The target is a bacterial SCP orthologue domain-containing protein from Actinomycetes: MTESSLDNARAALERVRSYAEHPDTTPKPERKLLKEAVKLSVGEIGVRAPGHSVELRVPPYAAVQCIEGPRHTRGTPPNVVEMSPLVWLRCALGLQTFADGLATGEISASGNRAAEVGMHLPI

The starting design is a 77-residue minibinder: MFELLEKLSVDQLLEALIQMRPFFNKEEEREYMKDIIAYGNEDDEEEAKELAIKKLRELISEDERIREFFEKFAKEQ

The two are predicted to dock like this:
Amino acid sequence: MTESSLDNARAALERVRSYAEHPDTTPKPERKLLKEAVKLSVGEIGVRAPGHSVELRVPPYAAVQCIEGPRHTRGTPPNVVEMSPLVWLRCALGLQTFADGLATGEISASGNRAAEVGMHLPI
Amino acid sequence: MFELLEKLSVDQLLEALIQMRPFFNKEEEREYMKDIIAYGNEDDEEEAKELAIKKLRELISEDERIREFFEKFAKEQ
């Protein structure tokens, strides 16, 4: 078993750590670095918690279906978690808790199971 | 108006598209967000910008509410 996908996600996250720590005083990373960090770390949720019950979205860079259980039923609110790239990176790096992001409104979570994504953070 | 589209960065154009989600019902929004994420994942930044501009131009021409939203968004940039 290789751990290379996790190692790659963590390496990409480290390249953007100073931005995530000090977004007001650190230049925003080039788009390629930001995109890679978000895409790889979001993908790790899909690896850790495979399934189709919750959609994690970090627009504009990534989305993944995750968390085992029944698929979304038409006509009911889907289980969707959404946040900005910066908020995602901060959660992935352990600089901000998922619970704090929910409380501030920085993380949008709908449906009964969406908050379960927080159980798999930090990356 | 359309000159403003060309002057905005790809990040600003994608942000505008993300903020336009409320104009769509839930079924439309799902496909819409797939498109936005595809544009965001395009490695060629100029192509990503062209895709975002094309989509914004379509939306603005088809829906006055979206046009008014974009005018406000652009002034705030």

The site has three parts. The target's Pro59, Pro60 and Ala62 offer a small nonpolar patch, with Tyr61 among them. Lys28 in a loop and Arg31, Lys35 and Lys39 on a helix form a positively charged flank, while the strands supply Arg57 and Glu82. The binder meets this surface mainly with its second and third helices and the loop that follows.

Every structure and outcome here comes from computer prediction, and none from a lab measurement. Each variant makes one mutation in the running best and is compared with it.

What happens when a glycine takes on a ring, as in G40F? The binder's Gly40, in the third helix, hydrogen-bonds through its backbone to the target's Arg31. The variant is predicted to bind far worse. Phe40 lies against the target's Pro60, but the Arg31 bond disappears, as do the binder's links from Asp11 to Lys28, Ile18 to Pro60 and Asn41 to Lys39. The ring probably disrupts a close approach that glycine allows.

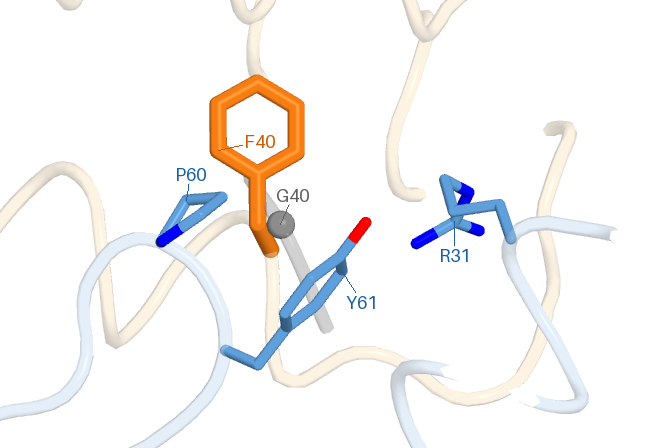
G40F beside the target's Arg31, Pro60 and Tyr61, with the old side chain in gray, the new one in orange and target residues in blue. Dashes in these pictures mark polar contacts in a single prediction; the discussion ignores those that don't recur across predictions.

How does a longer amide fare in N41Q? The binder's Asn41 hydrogen-bonds to the target's Lys39 and the backbone of Tyr61, and its own backbone bonds to Lys35. This variant is predicted to bind better and becomes the running best. Gln41 gives up Lys39, keeps the other bonds and packs against Tyr61, while the binder's Met33 gains contact with Arg57. The extra carbon seems to let the side chain rest on the tyrosine while still bonding to its backbone.

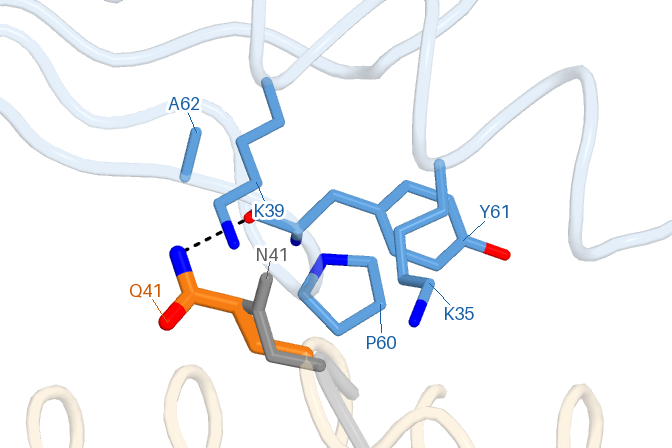
N41Q with the target's Lys35, Lys39, Pro60, Tyr61 and Ala62.

What does an aromatic ring do in L14F? Leu14, in the binder's second helix, rests on the target's Pro60. Predicted binding improves, so Phe14 joins Gln41 in the running best. The partner is still Pro60. Aromatic faces often stack well on proline rings, which may explain the gain.

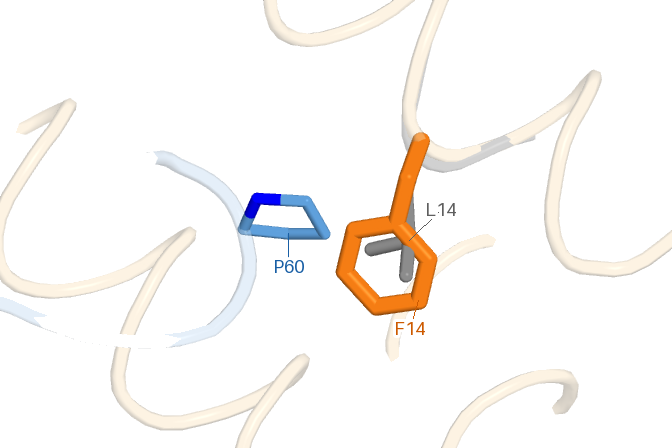
L14F with the target's Pro60.

Can a charge stand in for packing with M33D? The binder's Met33, in the third helix, lies against the target's Arg57 and Pro59. The variant is predicted to bind far worse. Asp33 forms a salt bridge with Arg57 but leaves Pro59, and the binder's Glu29 and Ile37 both lose contact with Arg57. In effect, one salt bridge replaces another, apparently at the cost of useful nonpolar packing.

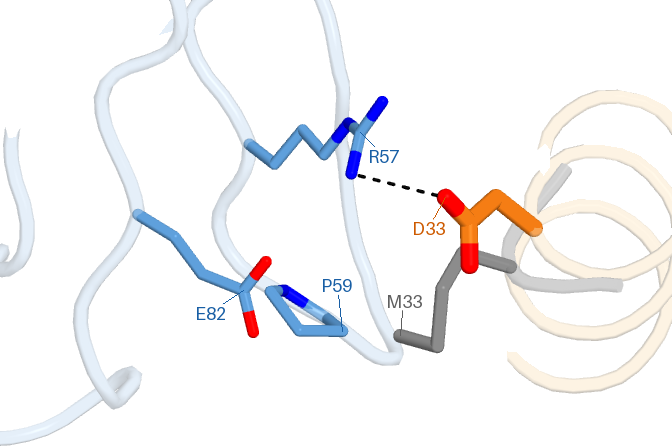
M33D with the target's Arg57, Pro59 and Glu82.

Does the length of an acid matter in D43E? Asp43, in the loop after the binder's third helix, makes a salt bridge with the target's Lys35. Predicted binding gets worse. Glu43 makes the same bridge, so the contacts don't explain the drop. The shorter aspartate may simply suit the loop's shape better.

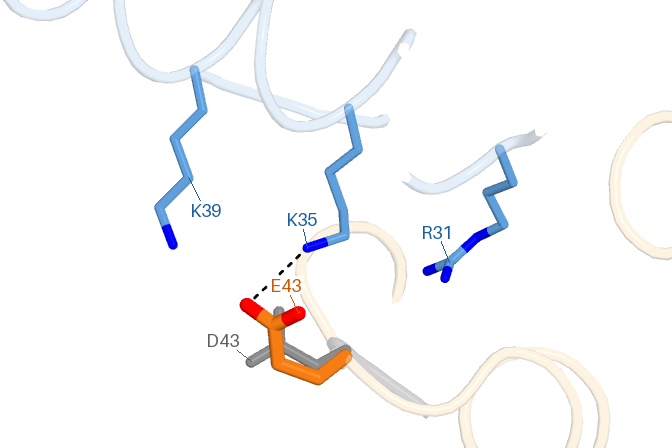
D43E with the target's Arg31, Lys35 and Lys39.

What about adding a hydroxyl with V10T? Val10, in the binder's second helix, only grazes the target's Arg31. The variant is predicted to bind about as well, and valine stays. Thr10 is similar in shape and just as marginal a contact, so its polarity probably has little to act on.

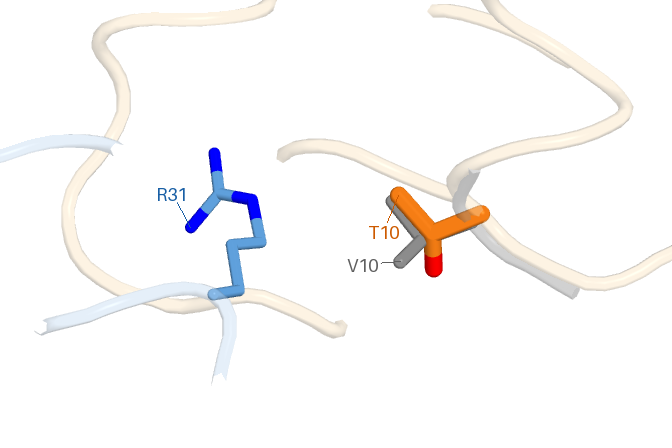
V10T with the target's Arg31.

What does Q41N do now that Phe14 is in place? The binder's Gln41 packs against the target's Tyr61 and bonds to its backbone, with a further bond from its own backbone to Lys35. The reversal is predicted to bind worse. Asn41 keeps those bonds and regains Lys39, both bonding to it and leaning on it, but stops packing on Tyr61. This suggests again that the tyrosine is the more valuable partner.

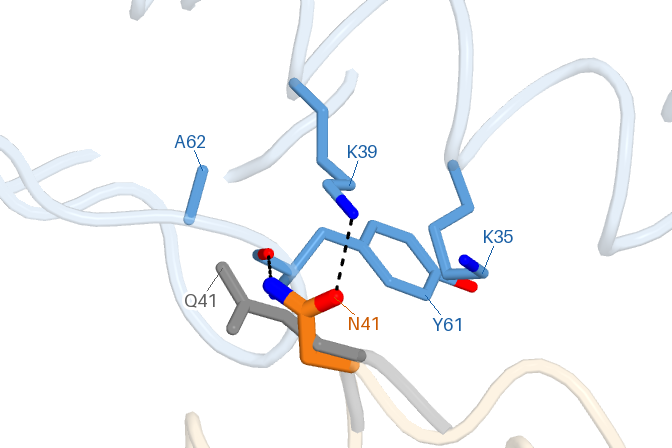
Q41N with the target's Lys35, Lys39, Tyr61 and Ala62.

How does the interface take the charge reversal E45K? Glu45, in the binder's fourth helix, sits against the target's Arg31. Predicted binding is essentially unchanged, and the mutation is not kept. Lys45 only brushes the arginine. The glutamate had no salt bridge there to lose, which may be why the swap matters so little.

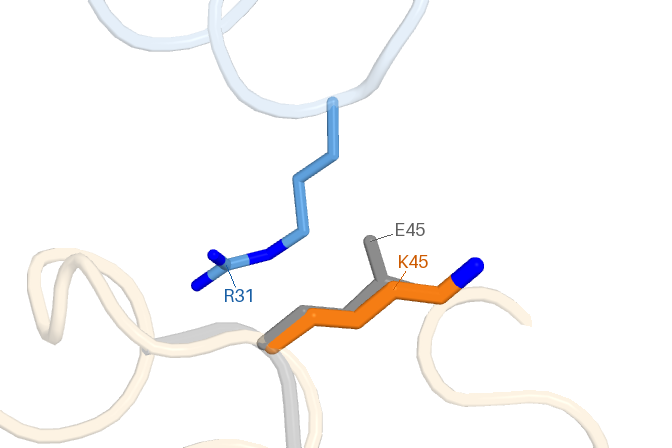
E45K with the target's Arg31.

And the same swap farther along that helix, E62K? The binder's Glu62 has no lasting contact with the target. The prediction stays about level, so glutamate remains. Lys62 finds no regular partner either, and the position is probably too remote for its charge to count.

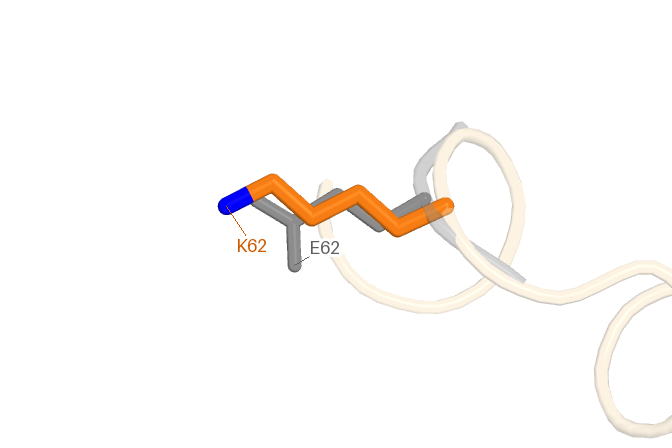
E62K, with no target residue near enough to be drawn.

What if position 41 turns nonpolar with Q41L? The binder's Gln41 both packs on the target's Tyr61 and hydrogen-bonds to its backbone. This variant is predicted to bind far worse. Leu41 packs against Lys35 and Tyr61 and keeps the backbone bond to Lys35, but its side chain cannot bond to Tyr61. The binder's Ile37 also loses touch with Arg57. Packing alone seems insufficient, perhaps because it covers a polar backbone group without giving it a partner.

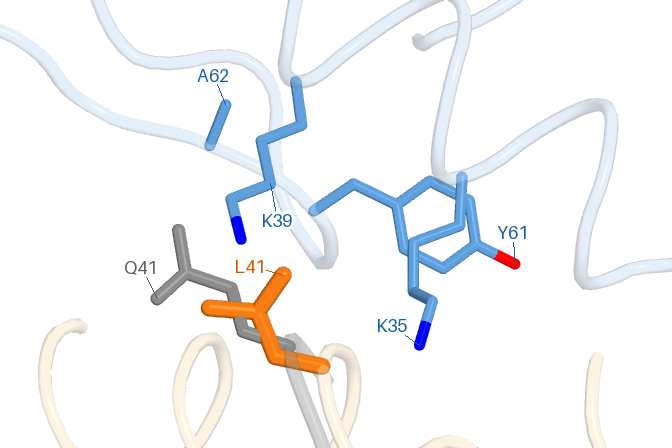
Q41L with the target's Lys35, Lys39, Tyr61 and Ala62.

What follows from trading arginine for histidine in R21H? Arg21, in the binder's second helix, forms a salt bridge with the target's Glu82. The variant is predicted to bind about the same and is set aside. His21 holds no steady contact, so the bridge appears to be worth little. Exposed ion pairs often are, since water competes for both charges.

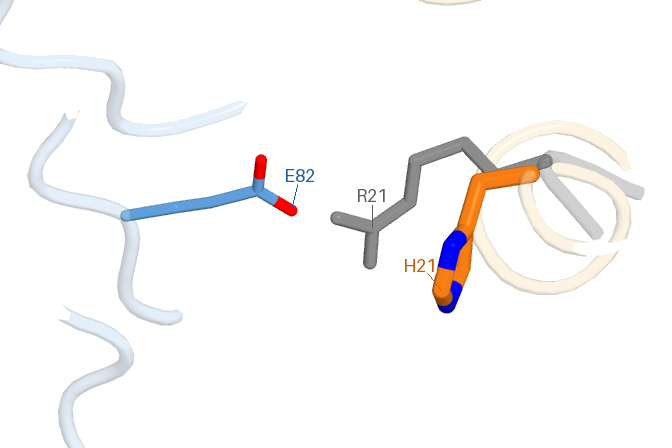
R21H with the target's Glu82.

What does a tyrosine do in R30Y? Arg30, in the binder's third helix, lightly brushes the target's Glu55, Arg57 and Gln65. Predicted binding is far worse. The variant cannot be placed on the target with confidence, so there are no reliable new contacts to read. A rigid ring might fit poorly where a flexible chain did, but such faint original contacts don't explain so large a loss.

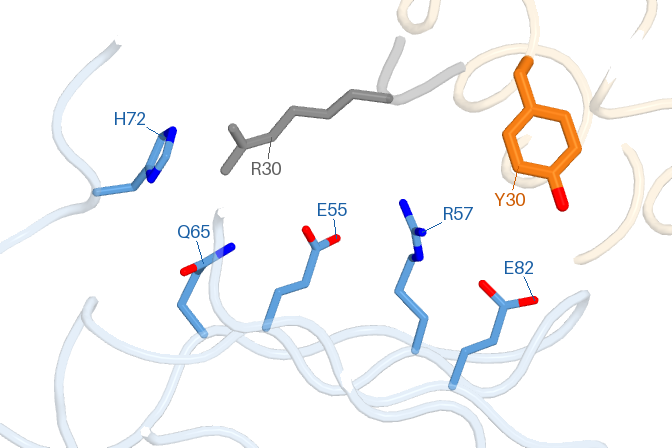
R30Y laid onto the earlier design's pose, with the target's Glu55, Arg57, Gln65, His72 and Glu82.

How about a small polar residue at position 21, with R21T? This again replaces the binder's arginine that pairs with the target's Glu82. Predicted binding hardly moves, and Arg21 stays. Thr21 has no stable partner, and the binder's Ile37 slips off Arg57. With histidine and threonine both tolerated, the Glu82 bridge looks dispensable.

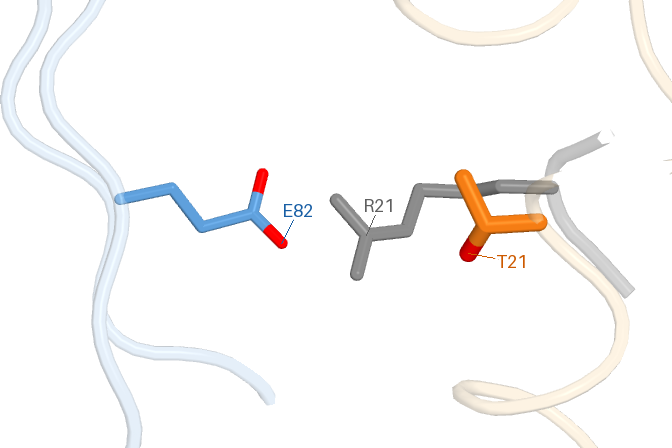
R21T with the target's Glu82.

What happens when I18N puts an amide beside the prolines? Ile18, in the binder's second helix, packs against the target's Pro59. The variant is predicted to bind about as well and is not carried forward. Asn18 merely grazes Glu82. The binder's Met33 and Ile37 lose contact with Arg57, and Ile37 with Pro59 too. The contacts don't explain why this costs so little, though isoleucine may contribute only modestly here.

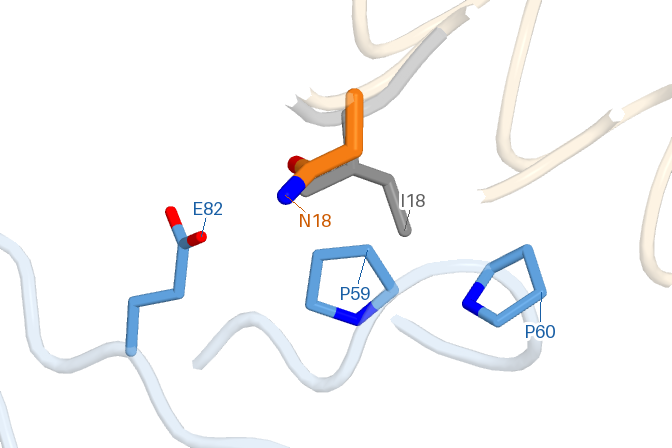
I18N with the target's Pro59, Pro60 and Glu82.

What does a similar swap do in the third helix, with I37Q? The binder's Ile37 spans the target's Arg57, Pro59, Pro60 and Ala62. This variant is predicted to bind far worse. Gln37 stays on Pro60 and hydrogen-bonds to the backbone of Ala62, but the rest of its packing goes, along with the contact between the binder's Met33 and Arg57. A new hydrogen bond apparently cannot repay the loss of a nonpolar side chain at the center of the patch.

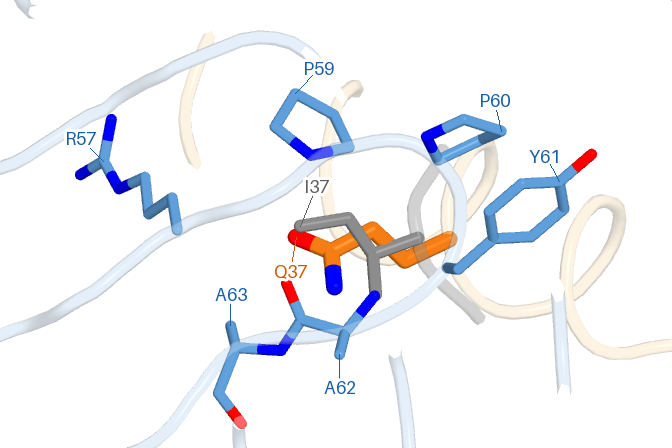
I37Q with the target's Arg57, Pro59, Pro60, Tyr61, Ala62 and Ala63.

How does a long, basic side chain fare in Q41R? The binder's Gln41 engages the target's Tyr61 through both packing and a hydrogen bond. Predicted binding is worse. Arg41 loses Tyr61, keeps only the backbone bond to Lys35, and brings positive charge near that lysine. Of the residues tried here, only glutamine combines both Tyr61 interactions, which likely explains its lead, although the contacts don't show why arginine suffers less than leucine.

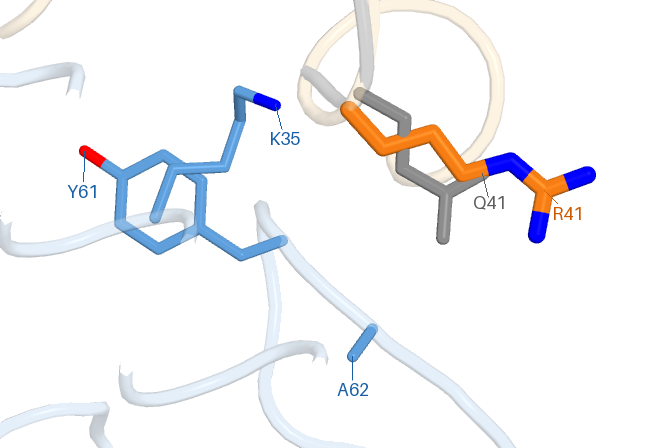
Q41R with the target's Lys35, Tyr61 and Ala62.

Does moving a branch matter in I18L? The binder's Ile18 lies against the target's Pro59. The variant is predicted to bind better, and Leu18 enters the running best. It packs on the same proline, while the binder's Ile37 loses contact with Arg57, so the contacts offer no clear explanation. Leucine may fit more comfortably or favor the helix more. Since asparagine matched isoleucine, greasiness alone is unlikely to be the reason.

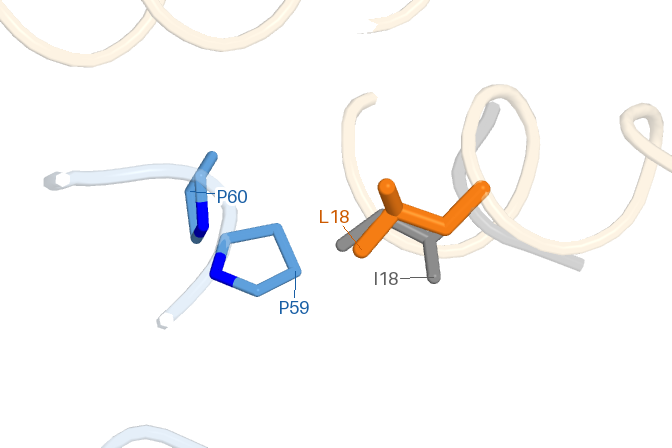
I18L with the target's Pro59 and Pro60.

What does a polar ring bring in I36H? Ile36, in the binder's third helix, only just reaches the target's Pro60. Predicted binding stays about the same, and isoleucine is retained. His36 does pack against Pro60, but the added contact at the rim of the patch seems to bring no net benefit.

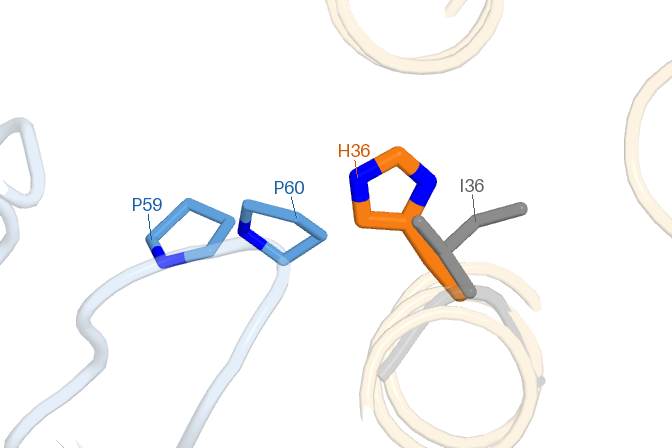
I36H with the target's Pro59 and Pro60.

What happens when E42M removes a charge from the loop? The binder's Glu42 hydrogen-bonds to the target's Arg31 through its backbone. The variant is predicted to bind about equally well, so the running best stands. Met42 makes the same bond, which probably explains why the side chain matters little.

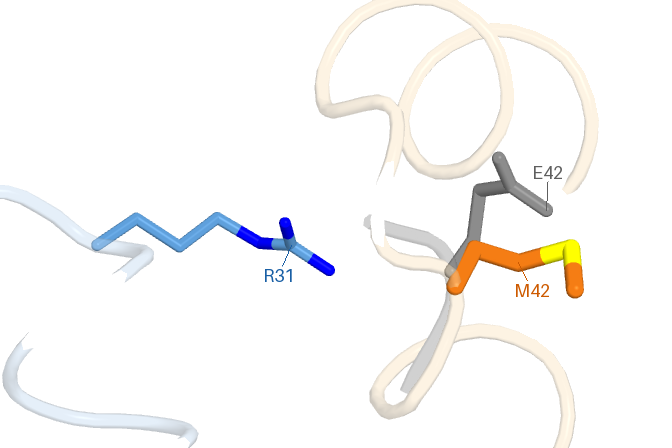
E42M with the target's Arg31.

The best design overall carries L14F+I18L+N41Q. It is predicted to bind far better than the starting design, and its modelled interface is a confident one.

Its sequence is: MFELLEKLSVDQLFEALLQMRPFFNKEEEREYMKDIIAYGQEDDEEEAKELAIKKLRELISEDERIREFFEKFAKEQ

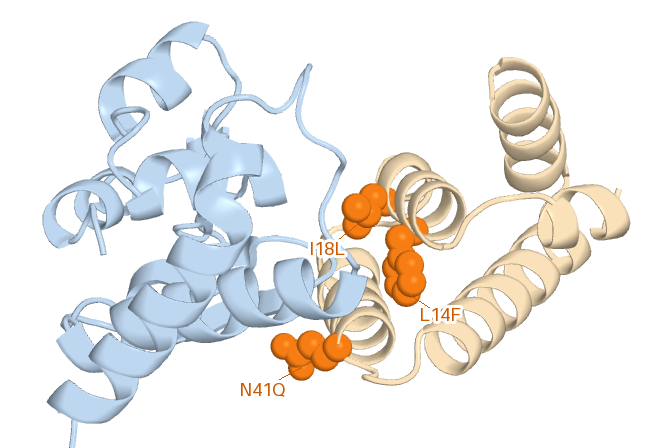
The whole final complex, with the target in pale blue, the binder in pale orange and the side chains that differ from the start as orange spheres.

So what does this target want? The predictions favor nonpolar cover over its proline patch: from the binder, an aromatic Phe14 on Pro60, Leu18 on Pro59, Met33 across Arg57 and Pro59, and Ile37 over Pro60 and Ala62. At binder position 41 they favor glutamine, long enough to pack on the target's Tyr61 and polar enough to bond to its backbone. Along the basic flank, they favor tiny Gly40, whose backbone meets the target's Arg31, and the short acid Asp43 opposite Lys35. The binder's Asp11 and Glu29 also pair with the target's Lys28 and Arg57, though neither was mutated to test its worth.

The substitutions tried at binder positions 10, 21, 36, 42, 45 and 62 make little predicted difference. The predictions argue against a bulky ring at 40, tyrosine at 30, a longer acid at 43, and asparagine, leucine or arginine at 41. They also warn against giving up nonpolar packing at 33 or 37, even when a salt bridge or hydrogen bond comes in return.